# Fitting a minibinder to a DUF5615 protein

How do you grip a surface where hydrocarbon and charge sit side by side? Our site, on a DUF5615 domain-containing protein from Cyanophyceae, mixes prolines, leucines and other nonpolar residues with acidic and basic side chains. A binder has to cover the greasy parts without stranding the charged ones away from water. Every structure and binding outcome here comes from computation, and none has been measured.

Here is the target: MRILLDECAPRPLKRELADYEIRTVTEMGWSGKKNGALLRLMNQEGFTVLLTTDQNLRYQQNLEQMDVAVIVLIAPSNRLADLVPLIPGVRDVLRTITSGQVVEVGAEQNVGEVER

And here is our starting minibinder, 91 residues long: QKLEAKIKYYQNMVKFLNRLEKNPDYLAEYADDLKNDKRFRKKLKKSGYKKGSKKYKKFKAKLAKKYHLRYKKKAKRKLRKLQRQLRRLQQ

Backbone model:
């Protein structure tokens, strides 16, 4: 399992998942890549999970084709201190997440599958 | 159940903020995280110190610590409020 940390999230967040293979969009040289292009690059490089704070994600019809699942972090801000407390929930989701799923992890809500 | 999840969230936040204070490398990264904060940038610019100077670096570190302590205090207040709410529901 290779995890891609979206560029909207602070880079130090990956330290909290250092036991996983995790890379940032920036360190892959993929900054500014749009929707479909990012998914194709993830598929080509074997990334199966996108970790993002972008709640407006609209890729669901392509996720299964690209063997990609998405975890959306729901926090008051994208600051490191607001996101780190969600990491235990992210770990729980990583154990069961499968291609094509979009799962929200947030402070005030149950960890679970989001919209179809 | 929802209240318990929120309590856990703020417990984890306070734990992280305490860890951040004990680890200078993490605190430096928190200051970099704050550089996108408009109020933080405005206060740095308003200081009048030259970017890169010894005085600028010292002021930036002091300001970052001030923001960190305020953030932790707010998180602790929220945690205490949520814990009181849970106790009332468990009566």
């Amino acid at each position: 399992m290779r995890i891609l940390l979206d560029e909207c999230a602070p880079r130090p967040l990956k330290r909290e998942l250092a036991d996983y293979e995790i890379r940032t969009v920036t360190e892959m040289g993929w900054s500014g890549k749009k929707n479909g292009a990012l998914l194709r690059l993830m598929n080509q490089e074997g990334f199966t999970v996108l970790l993002t704070t972008d709640q407006n994600l609209r890729y669901q019809q392509n996720l299964e084709q690209m063997d990609v699942a998405v975890i959306v972090l729901i926090a008051p801000s994208n600051r490191l201190a607001d996101l780190v407390p969600l990491i235990p929930g992210v770990r729980d989701v990583l154990r069961t997440i499968t291609s094509g799923q979009v799962v929200e992890v947030g402070a005030e809500q149950n960890v679970g599958e989001v919209e179809r | 159940q929802k209240l318990e999840a929120k309590i856990k969230y703020y417990q984890n936040m306070v734990k992280f903020l305490n860890r951040l204070e004990k680890n200078p490398d993490y605190l430096a990264e928190y200051a970099d995280d704050l550089k996108n904060d408009k109020r933080f940038r405005k206060k740095l610019k308003k200081s009048g110190y030259k970017k890169g100077s010894k005085k600028y670096k010292k002021f930036k570190a002091k300001l970052a610590k001030k923001y960190h302590l305020r953030y932790k205090k707010k998180a602790k207040r929220k945690l205490r409020k949520l814990q009181r709410q849970l106790r009332r529901l468990q009566q």

Each design makes replacements in the best binder so far, which I call the parent sequence, and is compared with it.

## R19K and E29R

Scoring R19K with E29R suggests poorer binding to the target. In the parent, binder R19 on helix 1 forms a salt bridge with target E16, while binder E29 on helix 2 lies against target P12 and pairs with target R15. Now K19 finds no steady partner, and R29 brings a positive charge up to the target's arginine. Either disruption could be costly, and we cannot separate them. We keep the parent.

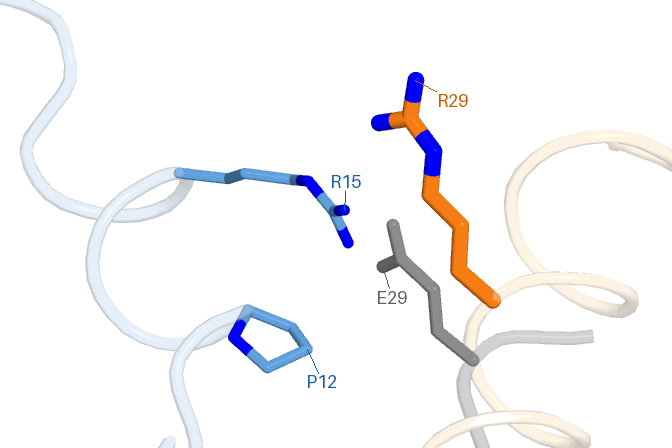
E29R beside target P12 and R15, with the old side chain gray, the new one orange and the target's residues blue. Each close-up shows one of several predicted models, with close polar atoms joined by dashes; the discussion ignores those that don't recur across predictions.

## F16K

Should the binder carry F16K, its predicted affinity falls sharply. The ring of binder F16, on helix 1, rests on target L80, A81 and V84, a nonpolar patch. With lysine, no reliable bound arrangement emerges. I infer that a flexible, charged chain is a poor substitute for a broad ring on this surface. The phenylalanine stays.

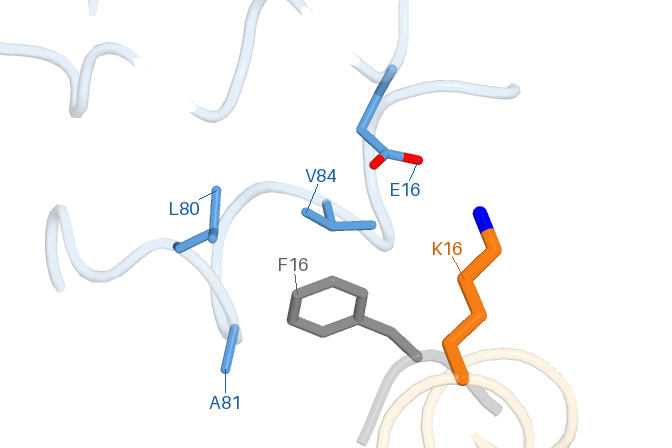
F16K laid onto the earlier design's pose, with target E16, L80, A81 and V84.

## F16M and L17F

In silico, affinity declines steeply with F16M and L17F together. Methionine keeps binder position 16 hydrophobic but gives up the ring, and phenylalanine adds bulk next door, where binder L17 only grazes target A81. The complex is again too uncertain to read contacts from. Lost ring packing, crowding or both could be responsible, and neither replacement is kept.

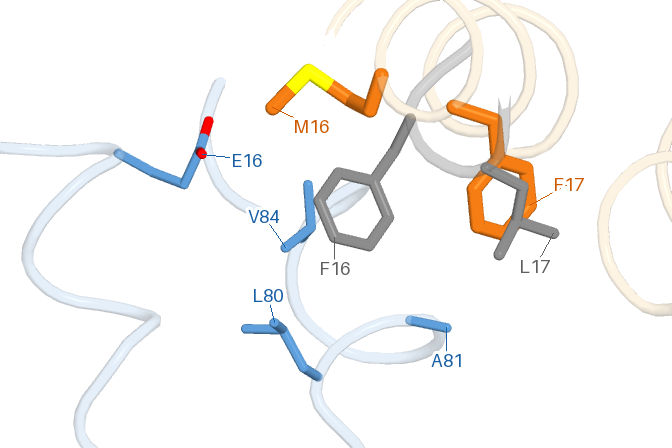
F16M and L17F near target E16, L80, A81 and V84.

## N12F

The way I see it, N12F is a loss for predicted binding. Binder N12, on helix 1, sits against target P85. Phenylalanine keeps that contact and extends to target V84 and P88, while elsewhere binder K6 gains a salt bridge with target E108 and binder D33 stops packing on target R79. The contacts offer no clear explanation, but notice that touching more nonpolar surface is no guarantee of improvement. We keep asparagine.

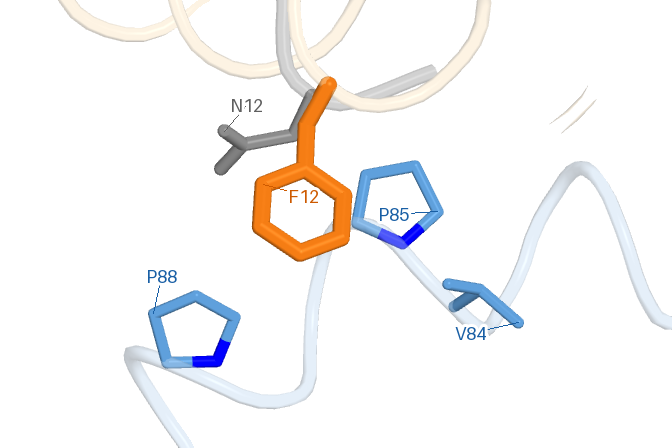
N12F with target V84, P85 and P88.

## Y26Q

Y26Q has essentially no effect on modelled binding. Binder Y26, on helix 2, leans on target R15, whereas glutamine makes no lasting contact. Meanwhile binder K6 pairs with target E108, binder N12 hydrogen-bonds to the backbone of target P85, and binder D33 loses its packing on target R79. Either the ring contributes little in this pose or the gains offset the losses. The parent stands.

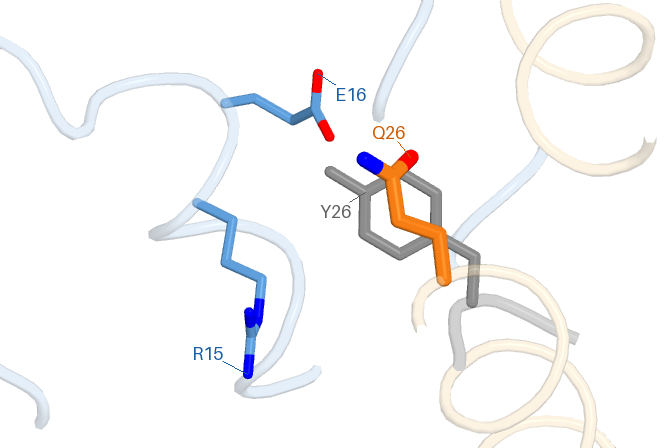
Y26Q with target R15 and E16.

## L17V

Scoring L17V points to weaker binding. Binder L17, on helix 1, just brushes target A81, and the shorter valine has no steady contact at all. So faint a touch hardly explains the result. Valine is less comfortable in a helix, and leucine may help support the binder's own fold, but that is conjecture. We retain leucine.

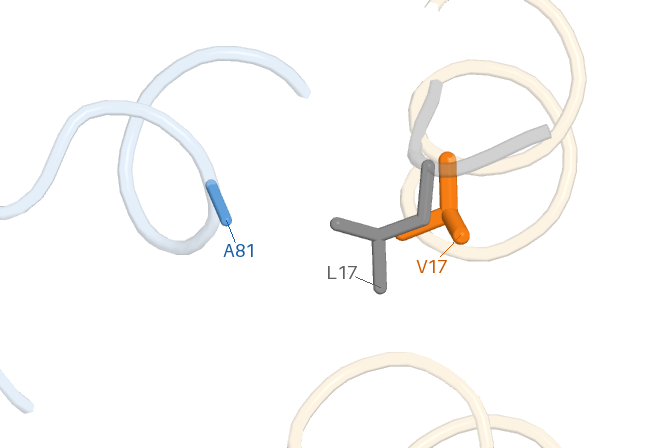
L17V near target A81.

## D33V

If the binder carries D33V, its affinity is expected to fall. Binder D33, on helix 2, nestles against target R79 and L80 and hydrogen-bonds to the L80 backbone. Valine gives all this up for a contact with target P12. A backbone polar group needs a partner when it is covered, and valine's side chain cannot supply one, which probably accounts for the decline. Aspartate remains.

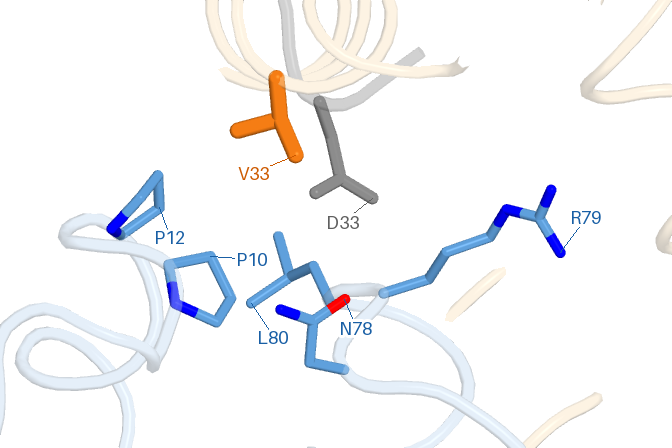
D33V among target P10, P12, N78, R79 and L80.

## Y9F

In silico, the Y9F variant's affinity drops below the parent's. This is a clean comparison, because only a hydroxyl is removed. Either ring at binder position 9, on helix 1, lies against target P85, L86 and A107, but only tyrosine hydrogen-bonds to the backbone of target D82. That bond appears to matter, since new polar contacts from binder K6 and N12 do not make up for it. We stay with tyrosine.

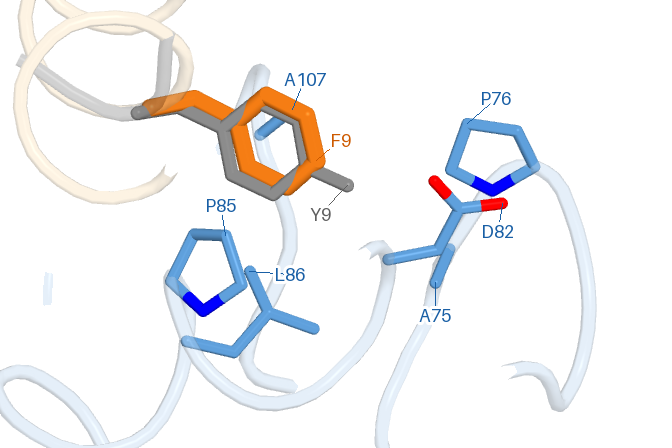
Y9F with target A75, P76, D82, P85, L86 and A107.

## M13L

I read M13L as a large loss for predicted binding. Binder M13, on helix 1, presses against target P85, and so does leucine, so the contacts leave the drop unexplained. My inference is shape: methionine is slender and flexible, and may settle where a branched chain of similar size cannot. Methionine is retained.

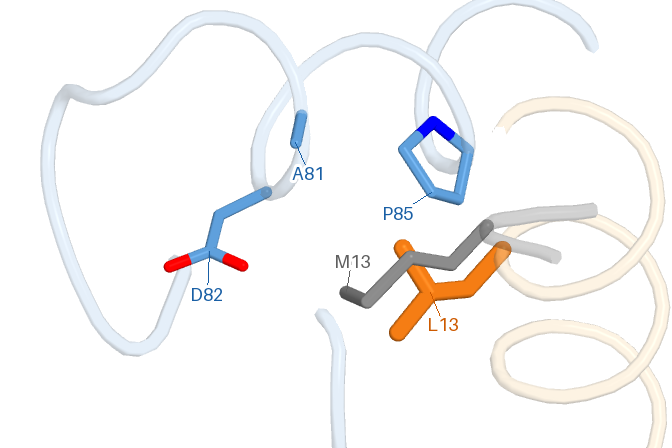
M13L with target A81, D82 and P85.

## E29K and Y71R

E29K with Y71R weakens computed binding. Binder K29, like the arginine earlier, trades a salt bridge with target R15 for a nearby like charge. On helix 4, binder Y71 touches target A81 and hydrogen-bonds to target D82; R71 keeps the touch and forms a salt bridge with D82. Both designs with a positive residue at 29 fare worse, consistent with repulsion, although each includes another replacement. The parent is unchanged.

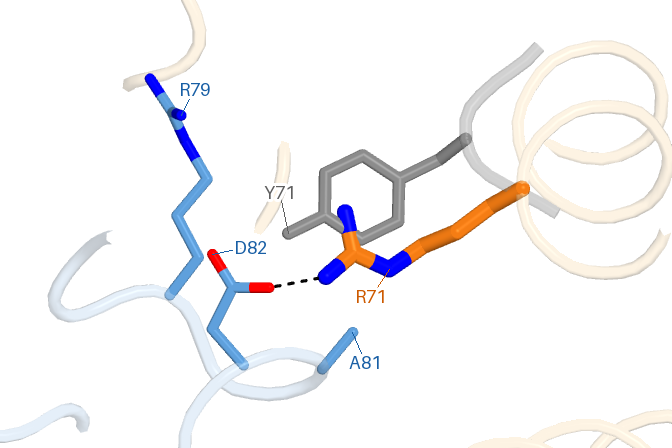
Y71R with target R79, A81 and D82.

## Q1S and N36K

Scoring Q1S with N36K suggests better binding. At the binder's tip, Q1 skims target N110 and S1 skims target E113. On helix 2, binder N36 has no steady partner, while K36 lightly meets target A9, P10 and R79.

The pose also shifts. Binder Y26 now packs against and hydrogen-bonds to target E16, binder K6 bridges to target E108, and binder D33 gives up its packing on target R79. The benefit may come from this reseating, though neither replacement can be credited alone. Both go into the new parent sequence.

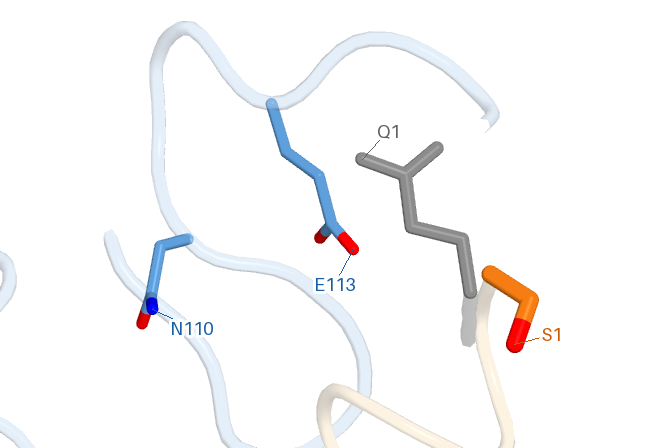
Q1S near target N110 and E113.

## K6R and R19K

Should the binder carry K6R and R19K, its predicted affinity falls. On helix 1, binder R6 still lies against target E108 but lacks lysine's salt bridge, and its backbone hydrogen-bonds to that of target A107. Binder K19 preserves the bridge to target E16 this time. Farther off, binder D33 gains a bridge to target R79, while binder Y26 loses packing on target E16 and L80. Preserving both positive charges is evidently not enough, and we drop the pair.

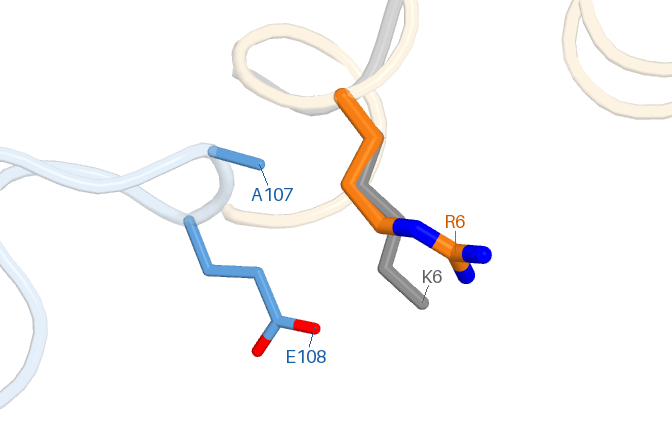
K6R with target A107 and E108.

## H68R

In silico, H68R improves affinity over the parent sequence. Yet neither histidine nor arginine at this position on binder helix 4 makes steady contact with the target. The differences lie elsewhere: binder D33 gains packing on target L80 and binder K36 on target R79, while binder Y26 leaves target L80. The effect is presumably indirect, perhaps through how the binder's helices settle together. H68R joins the parent sequence.

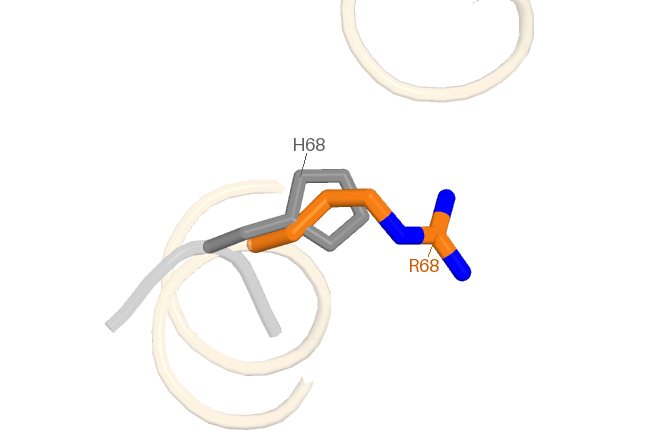
H68R, with no target residue close enough to be drawn.

## K6R

To my eye, K6R alone is a non-event for predicted binding. Binder R6 again keeps the packing on target E108 and exchanges the salt bridge for a backbone hydrogen bond with target A107. That points to R19K as the likelier cause of the decline when the two were paired, though the parent has since acquired H68R. We keep K6.

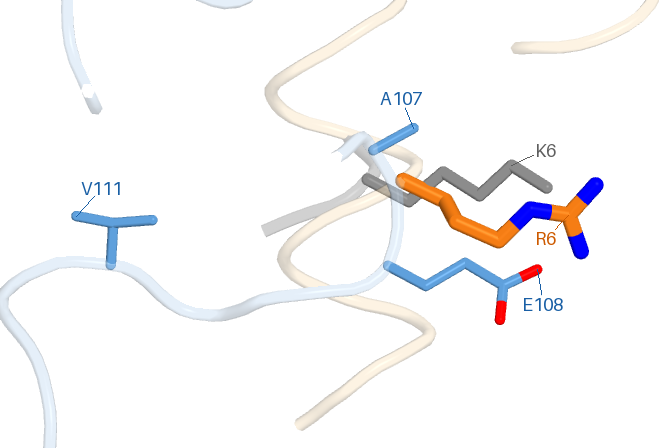
K6R with target A107, E108 and V111.

## K2Y and Q91E

K2Y with Q91E leaves modelled binding about where it was. Binder K2, early in helix 1, makes only glancing contact with target N110, whereas tyrosine spreads across target E108, Q109, N110 and V111. At the binder's far end, neither Q91 nor E91 engages the target. Covering this largely polar stretch seems to earn little, and neither replacement is adopted.

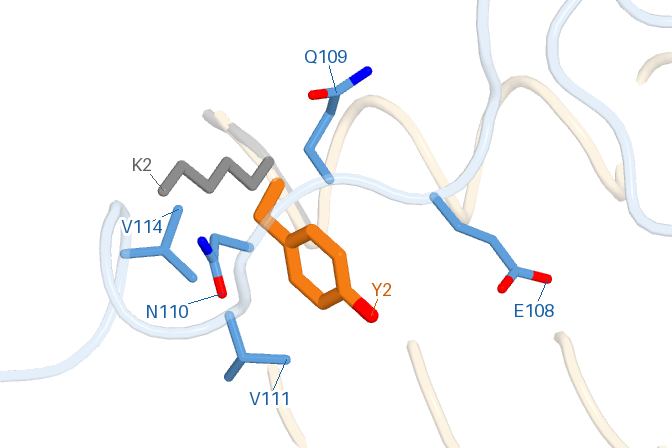
K2Y with target E108, Q109, N110, V111 and V114.

## F16L and D25Y

Scoring F16L with D25Y suggests much poorer binding. Binder L16 still reaches target A81 and V84, but loses phenylalanine's contact with target L80. On helix 2, binder D25 has only a faint contact with target R15, and Y25 has no steady one. I suspect the missing ring, since every design without F16 suffers badly, although D25Y may contribute. We keep the parent.

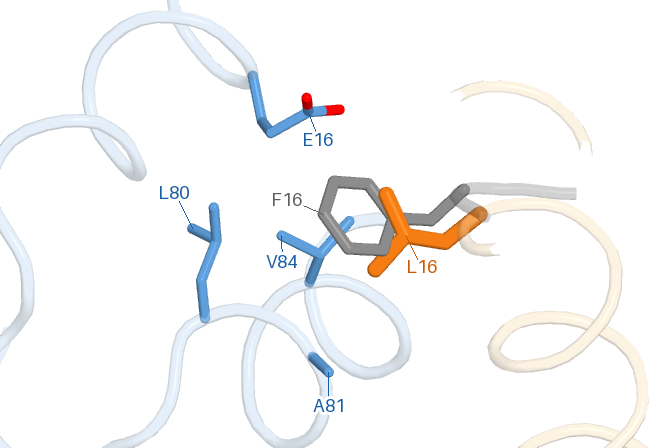
F16L with target E16, L80, A81 and V84.

## What this target wants from a binder

The best design carries Q1S, N36K and H68R. It has a confidently modelled interface and is predicted to bind far better than our starting point.

Its sequence is: SKLEAKIKYYQNMVKFLNRLEKNPDYLAEYADDLKKDKRFRKKLKKSGYKKGSKKYKKFKAKLAKKYRLRYKKKAKRKLRKLQRQLRRLQQ

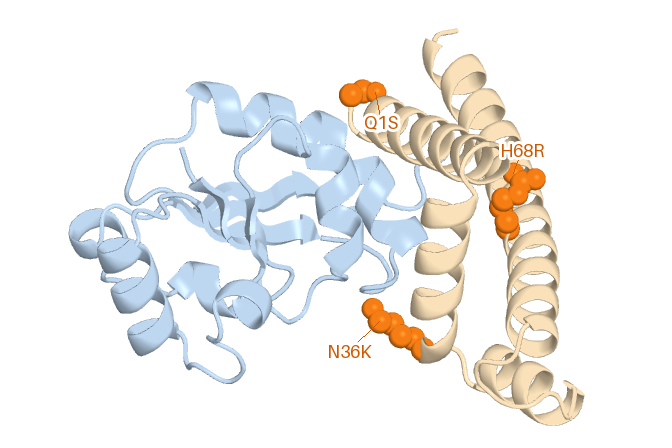
The final complex, target pale blue and binder pale orange, with side chains that differ from the start as orange spheres.

The predictions favor a precisely shaped nonpolar center on binder helix 1: phenylalanine at 16 over target L80, A81 and V84, methionine at 13 against target P85, and tyrosine at 9, its hydroxyl reaching the backbone of target D82. Alongside these, they prefer a small polar asparagine at 12 and leucine at 17.

Around that center, they favor matched polar partners. Binder D33 bonds to the backbone of target L80 and, on less direct evidence, binder E29 suits target R15 and binder R19 suits target E16. Binder Y26 and Y71 hydrogen-bond to target E16 and D82, though neither is shown to be essential, and either lysine or arginine serves at binder position 6. The predictions also favor keeping binder S1 and K36 as a pair, along with R68 away from the interface.

They argue against removing the binder's ring at 16, branching at 13, giving up the hydrogen bonds at 9 and 33 and, more tentatively, facing target R15 with a positive charge. On this target, the computed preference is for fit and correct polar pairing over sheer area covered.